Researcher: The target is FliE, a flagellar hook-basal body complex protein from a Deltaproteobacteria bacterium. Its site is a mostly helical surface, faced by a two-helix minibinder of 63 residues.

Target sequence: MKVQLDPKIFEPTSPLQPRRASAKDFSEVLKEAIKEVNRLQLEADKAMEDLALGKGDLHNTIIAVEKAEISFRLMMQIRNKLIRAYEEVMRMQL

Starting binder: SPAETVNKMIDVASRLFSLLDKYIKSDSPEDSKEILKKIEEGNDEFDELLEQLKEEVDEVLNQ

Predicted complex (target, then binder):
């Protein structure tokens, strides 16, 4: 038998509904993280383009690329943790 | 409470993303190592809060 959540539990007086935290709050944090990592990737791409045009420095370009890679992996780790937390919240709302 | 635990998790996640931005901008190996250490501590804190959330949710659902 499936248990369905009463829509009224999402009203402000429900003890099961968080005041600050929600699925939308996690989504906004994730969106900002994606934007930061995308910005870093664009900076790494720019550094590589500059190096190919003879404008850049190899050492600094390698550092930029490595930081982009490490930053992407760290962002994905945090994203995966947020998804697991979101799943636990959804268990209460089902 | 699950709501309080989730709020703490959001606060930790916000700090983790701020630390990630600082890592991206760091110029020295020493600063980078310090920032990565703080990121690891925040990851551990988040994992602890997630386990706490699972226990609180199980209690609410009588599981």
């Amino acid at each position: 038998m499936k248990v369905q959540l009463d829509p009224k539990i999402f009203e402000p007086t429900s003890p099961l509904q968080p005041r600050r935290a929600s699925a939308k709050d996690f989504s906004e944090v994730l969106k900002e993280a994606i934007k930061e990592v995308n910005r870093l990737q664009l900076e790494a791409d720019k550094a590589m383009e500059d190096l190919a045009l003879g404008k850049g420095d190899l050492h600094n370009t390698i550092i930029a690329v490595e930081k982009a890679e490490i930053s992407f992996r760290l962002m994905m780790q945090i994203r995966n943790k947020l998804i697991r937390a979101y799943e636990e919240v959804m268990r209460m709302q089902l | 409470s699950p709501a309080e635990t989730v709020n703490k998790m959001i606060d930790v996640a916000s700090r983790l993303f701020s630390l990630l931005d600082k890592y991206i901008k760091s110029d020295s190996p020493e600063d980078s190592k310090e920032i990565l250490k703080k990121i690891e501590e925040g990851n551990d804190e988040f994992d602890e809060l997630l386990e706490q959330l699972k226990e609180e949710v199980d209690e609410v659902l009588n599981q």

Modeller: Every complex here is a computed model, and every binding outcome is a prediction rather than a measurement. Each step changes the binder and is compared with the reference, the best design so far.

Researcher: What happens with Y to N at position 23, I to V at 24 and L to F at 50?

Modeller: Together they are predicted to impair binding greatly. In the reference, binder Y23 rests on target K67 and I70, binder I24 on target L40 and S71, and binder L50 on target R84 and A85. The variant cannot be placed reliably, so its contacts are unknown and no single substitution can be blamed.

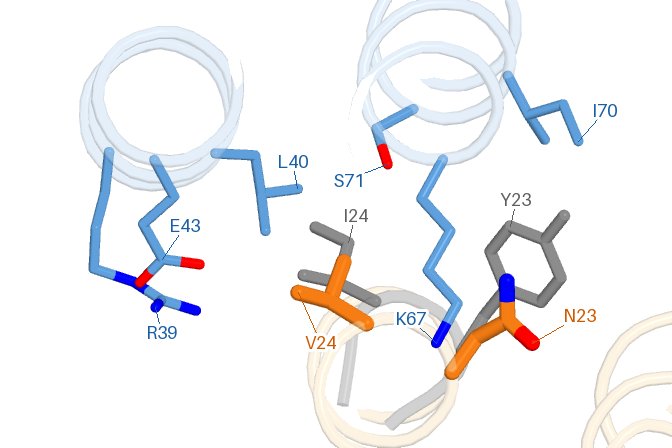
I to V at 24 and Y to N at 23 near target L40, K67, I70 and S71, with old side chains gray, new ones orange and target residues blue. The close-ups each come from a single predicted structure, whose polar contacts are dashed; only those that persist from model to model count as bonds in the text.

Researcher: And F to V at position 17?

Modeller: This is far superior by the score and becomes the reference. Phenylalanine touches target V29, A33, I78 and L82; valine keeps V29 and I78 and adds L30. Elsewhere, binder V6 and I10 trade target F26 for target L16, and binder I24 reaches target V37. The smaller side chain may let the helix settle differently, though the contacts do not clearly explain so large a gain.

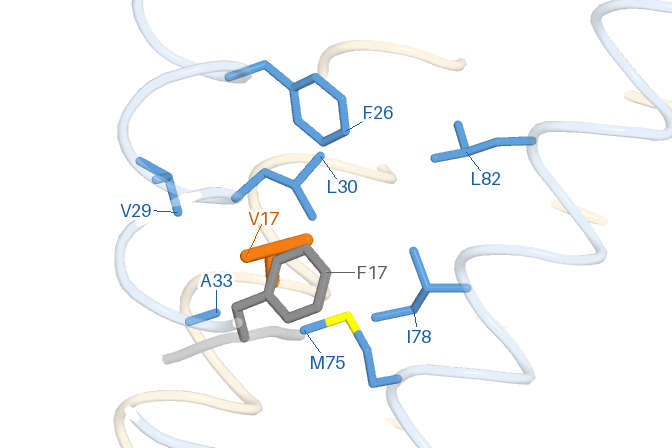
F to V at 17, among target V29, L30, A33, I78 and L82.

Researcher: What about N to E at position 7?

Modeller: Predicted binding is essentially unchanged, so the reference stays. Asparagine lies against target R20, whereas glutamate forms a salt bridge with target R19. Competition from water may leave that charge pair worth little.

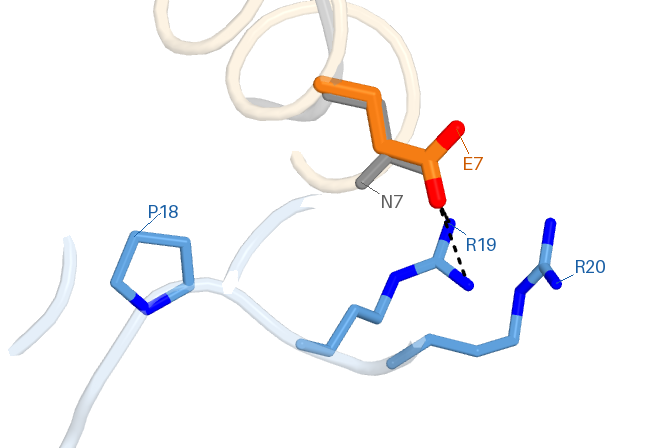
N to E at 7, beside target P18, R19 and R20.

Researcher: How does V to I at position 6 fare?

Modeller: It is level by the score and is not kept. Valine contacts target L16 in a loop, while isoleucine contacts target V89 in a helix, plausibly an even exchange of hydrophobic partners.

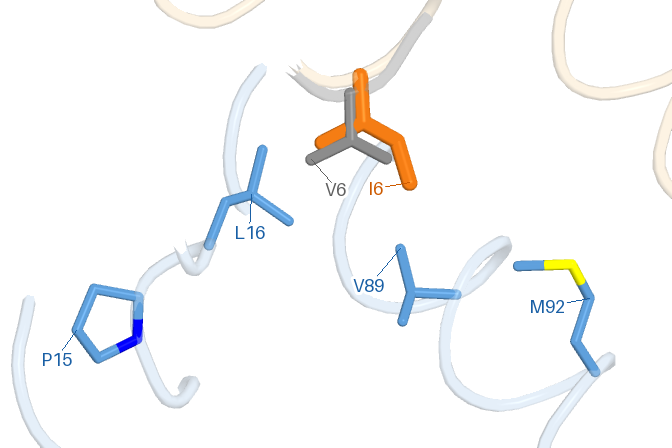
V to I at 6, with target L16, V89 and M92.

Researcher: And N to Q at position 43?

Modeller: It is expected neither to help nor to hurt, and asparagine stays. Both amides lean on target K81. The longer glutamine also hydrogen-bonds to target Q77, perhaps merely replacing a bond to water.

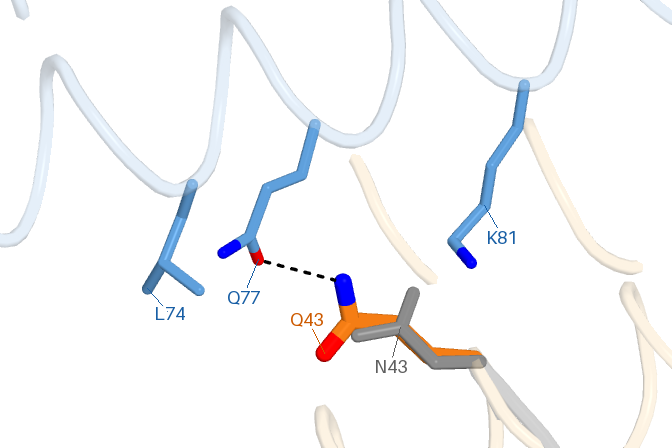
N to Q at 43, near target L74, Q77 and K81.

Researcher: What does I to E at position 24 do?

Modeller: It is expected to hurt binding badly. Isoleucine nestles among target E36, V37, L40 and S71, with a backbone hydrogen bond to target K67. Glutamate retains only S71, and the binder shifts on the target. A carboxylate probably suits this largely hydrophobic patch poorly, especially beside the acidic E36.

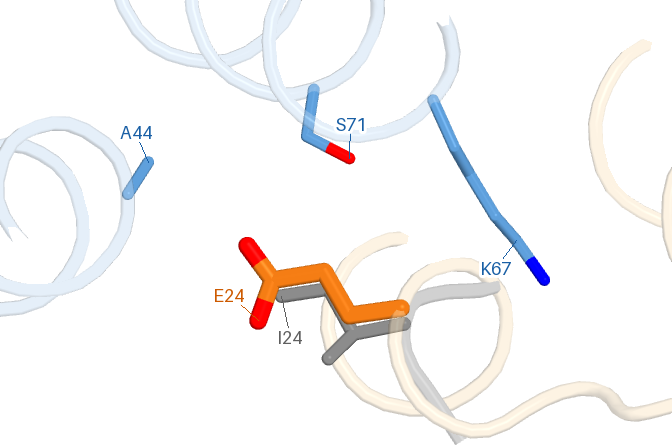
I to E at 24 near target A44, K67 and S71, with the old binder overlaid on the new pose.

Researcher: Take N to S at position 7, V to F at 17 and N to F at 43.

Modeller: The combination is predicted to improve binding, and all three enter the reference. Serine largely gives up asparagine's contact with target R20. Binder F17 keeps valine's partners and adds target F10, F26, A33, M75 and L82. Binder F43 extends from target K81 to L74, Q77 and I78. Broader hydrophobic burial may be responsible, but no substitution is isolated. Since valine beats phenylalanine at 17 in the starting design, the preferred size seems to depend on the surrounding sequence.

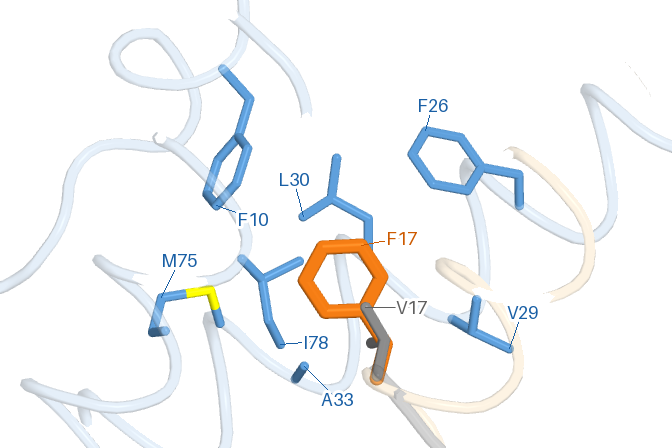
V to F at 17, among target F10, F26, V29, L30, A33, M75 and I78.

Researcher: On that reference, what about S to E at position 7?

Modeller: No real change is predicted, so serine remains. It only grazes target R20, while glutamate again pairs with target R19. That salt bridge shows no benefit in either background.

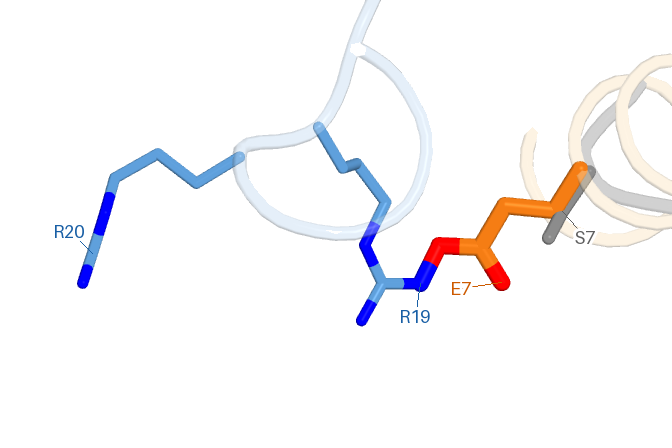
S to E at 7, beside target R19 and R20.

Researcher: And V to I at position 6 in this background?

Modeller: The two are comparable by the score, and valine stays. Isoleucine turns a glancing touch on target V89 into fuller packing, apparently too small a difference to matter.

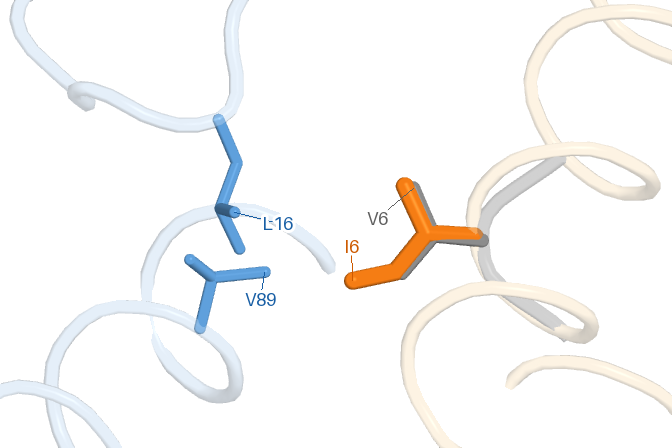
V to I at 6, near target L16 and V89.

Researcher: What follows from L to R at position 20?

Modeller: This substitution is predicted to impair binding severely. Leucine sits against target S71, L74 and M75. Arginine hydrogen-bonds to S71 and reaches target E36 but loses M75, while binder F17 loses target F10. The new bond probably cannot repay the cost of putting a charge in a hydrophobic seam.

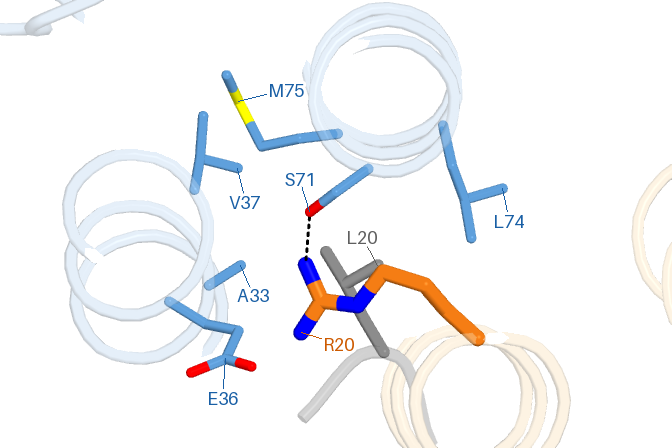
L to R at 20, with target E36, S71, L74 and M75.

Researcher: How about S to K at position 14, L to V at 36 and D to Q at 58?

Modeller: That step is far inferior by the score. Lysine lies on target F26, which serine only brushes, and binder position 36 hardly meets the target with either residue. Binder D58 has a salt bridge to target R91, whereas glutamine finds no lasting partner. Losing that bridge may matter, as may valine's weaker preference for helices, but the effects cannot be separated.

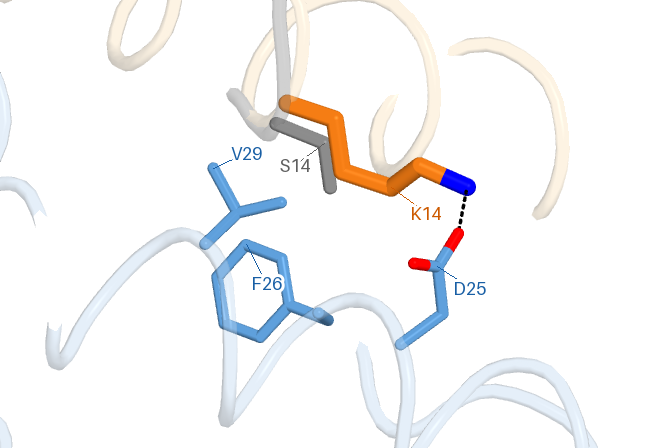
S to K at 14, beside target D25, F26 and V29.

Researcher: And L to Y at position 20, D to L at 21 and Q to R at 63?

Modeller: These are expected to hurt considerably. Tyrosine keeps leucine's partners and adds target A33, V37 and I78. Binder L21 replaces a charge repulsion with packing on target E32, A33 and E36, and binder R63 loses glutamine's hydrogen bond to target R91. Meanwhile binder I10 and A13 both lose target F26. The bulky tyrosine might pry that stretch of helix away, although this step does not isolate it.

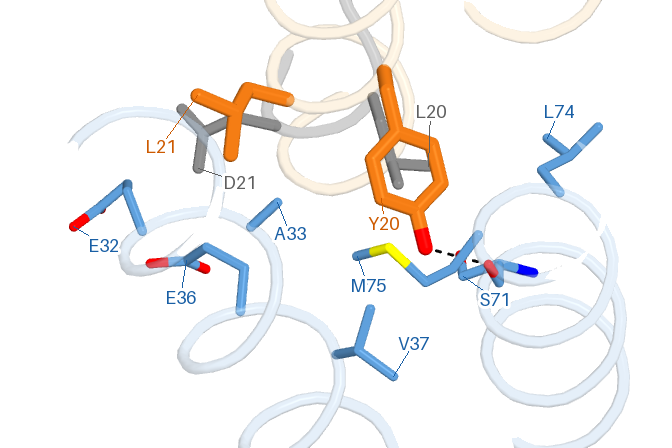
L to Y at 20 and D to L at 21, near target E32, A33, E36, S71 and M75.

Researcher: What does L to H at position 61 give?

Modeller: Predicted binding holds steady, and leucine is retained. Both side chains rest on target R91. Histidine adds a hydrogen bond to its backbone, with no evident reward this near the binder's end.

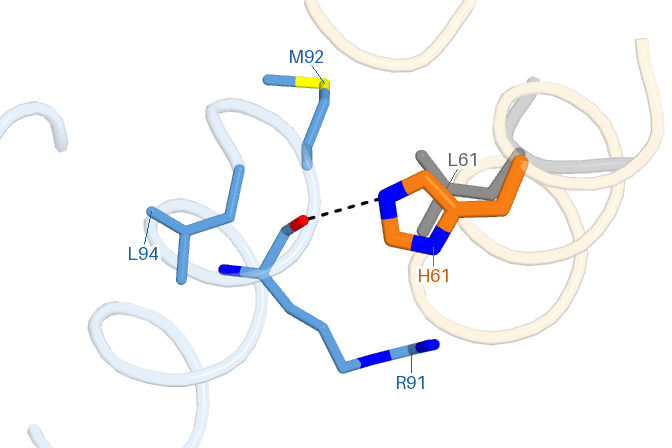
L to H at 61, with target R91, M92 and L94.

Researcher: And D to I at position 21?

Modeller: It is predicted to improve binding and joins the reference. Aspartate sits close to the negative charges of target E32 and E36, while isoleucine packs against target E32 and A33. Relief of repulsion and added nonpolar contact probably both contribute. This also hints that leucine at 21 is not the culprit in the earlier combination.

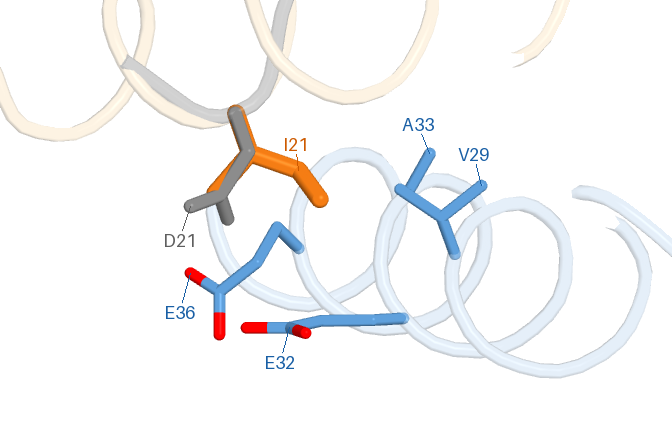
D to I at 21, beside target V29, E32, A33 and E36.

Researcher: Consider D to P at position 47, L to Y at 53 and L to Q at 61.

Modeller: By the score, the result is greatly inferior. Proline gives up the salt bridge from binder D47 to target K81. Tyrosine moves position 53 from target E88 to V89 and M92, and glutamine loses leucine's hold on target R91. Proline, lacking a backbone amide hydrogen, could also disrupt the second helix, making it a likely but unproven cause.

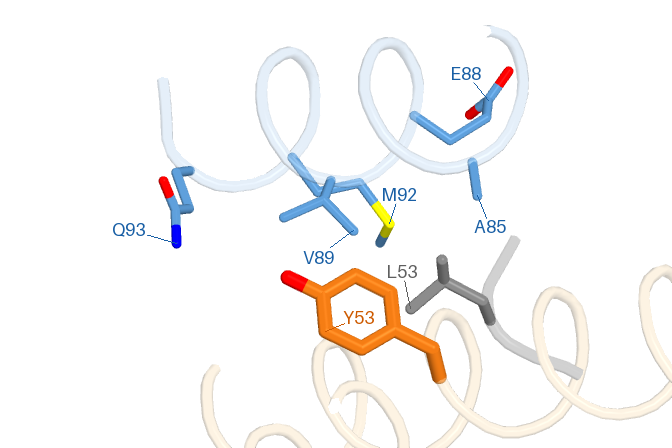
L to Y at 53, near target E88, V89 and M92.

Researcher: What about L to V at position 16?

Modeller: Little difference in binding is expected, so leucine stays. Either residue reaches target I78, suggesting that the shorter side chain is enough for this contact.

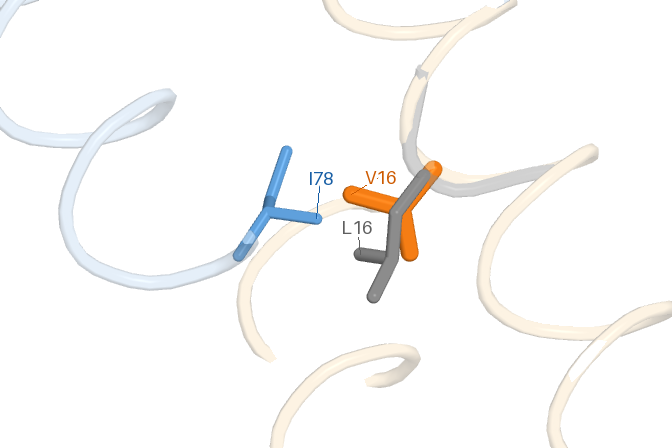
L to V at 16, next to target I78.

Researcher: And F to N at position 43?

Modeller: It roughly ties by the score, and the reference keeps phenylalanine. Asparagine holds on to target K81 but loses L74, Q77 and I78. The ring's extra contacts therefore look dispensable here, which cautions against crediting it with the earlier combined gain.

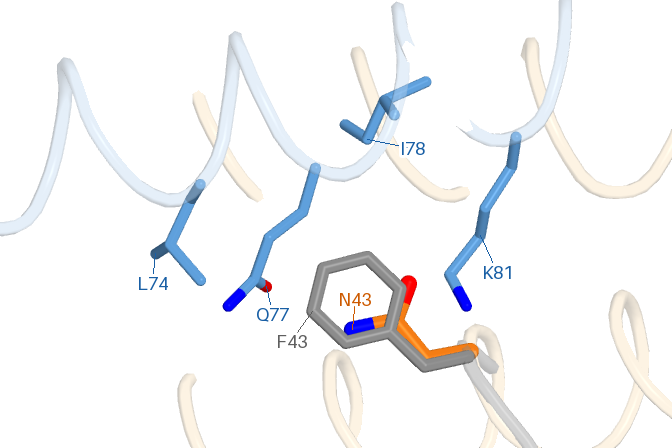
F to N at 43, with target L74, Q77, I78 and K81.

Researcher: How does F to Y at position 17 compare?

Modeller: Binding is predicted to be much the same, leaving the reference unchanged. Tyrosine keeps the ring's contacts with target F26, V29, L30, A33, M75, I78 and L82, losing F10. The pocket appears to tolerate the hydroxyl without gaining from it.

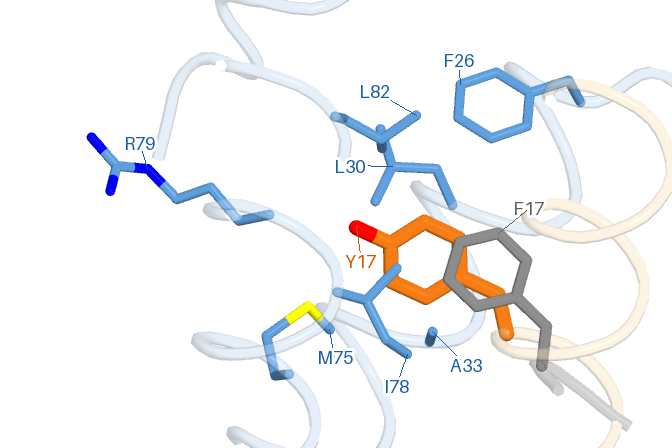
F to Y at 17, among target F26, L30, A33, M75, I78 and L82.

Researcher: What happens with I to Y at position 24, K to Y at 54 and V to D at 57?

Modeller: They are predicted to impair binding sharply and are not kept. Binder Y24 adds target A33 and a hydrogen bond to the backbone of target S71, but binder L20 loses S71. Position 54 touches target E88 either way. Binder V57 packs against target R91 and M92; aspartate forms a salt bridge with R91 but also approaches the negative E88. Crowding at 24 and repulsion at 57 are both plausible causes.

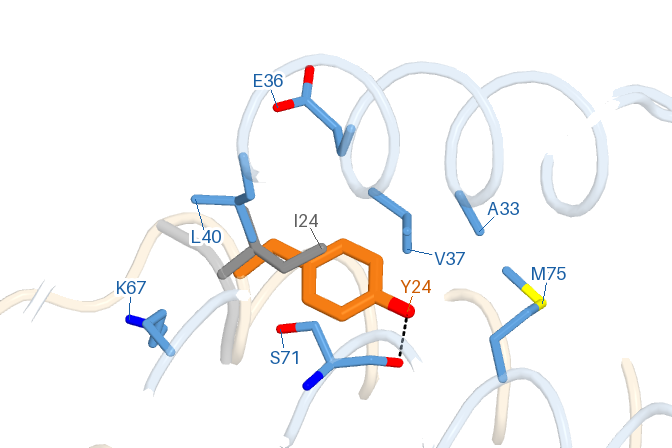
I to Y at 24, near target A33, E36, V37, L40 and S71.

Researcher: Which design is best overall?

Modeller: The current reference, which is far superior to the start by the score. It carries N to S at position 7, D to I at 21 and N to F at 43, with position 17 back at phenylalanine.

Its sequence: SPAETVSKMIDVASRLFSLLIKYIKSDSPEDSKEILKKIEEGFDEFDELLEQLKEEVDEVLNQ

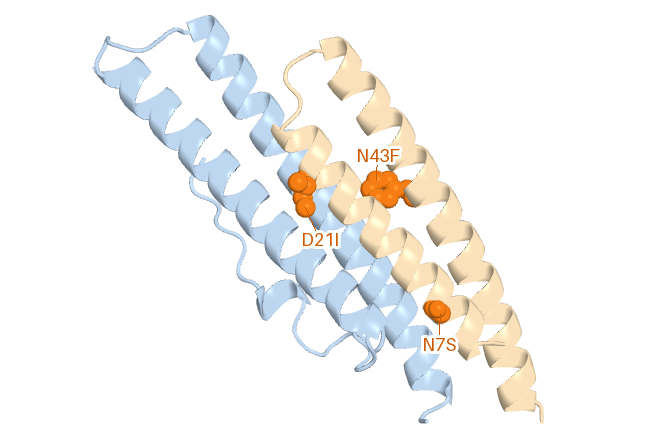
The whole final complex, with the target pale blue, the binder pale orange and side chains that differ from the start as orange spheres.

Researcher: What does this target want from a binder?

Modeller: The predictions favor a hydrophobic face on the binder's first helix: leucine at 20 against target L74 and M75, isoleucine at 24 against target V37 and L40, and isoleucine rather than aspartate at 21, beside target E32 and A33. Binder position 17 fills a broad hydrophobic pocket, where phenylalanine and tyrosine are comparable and valine is favored in the starting background.

On the second helix, the favored designs retain binder F46 and L50 for packing, and binder D47 and D58 opposite target K81 and R91, though none is varied alone. Binder positions 6, 7, 16, 43 and 61 tolerate the single substitutions tried, and extra polar bonds at 7, 43 and 61 bring no predicted gain.

The predictions argue against arginine at 20 and glutamate at 24, and less certainly against tyrosine at either, proline within a helix, or an acid beside target E88. They favor nonpolar side chains that fit this seam over ones that simply touch more of it.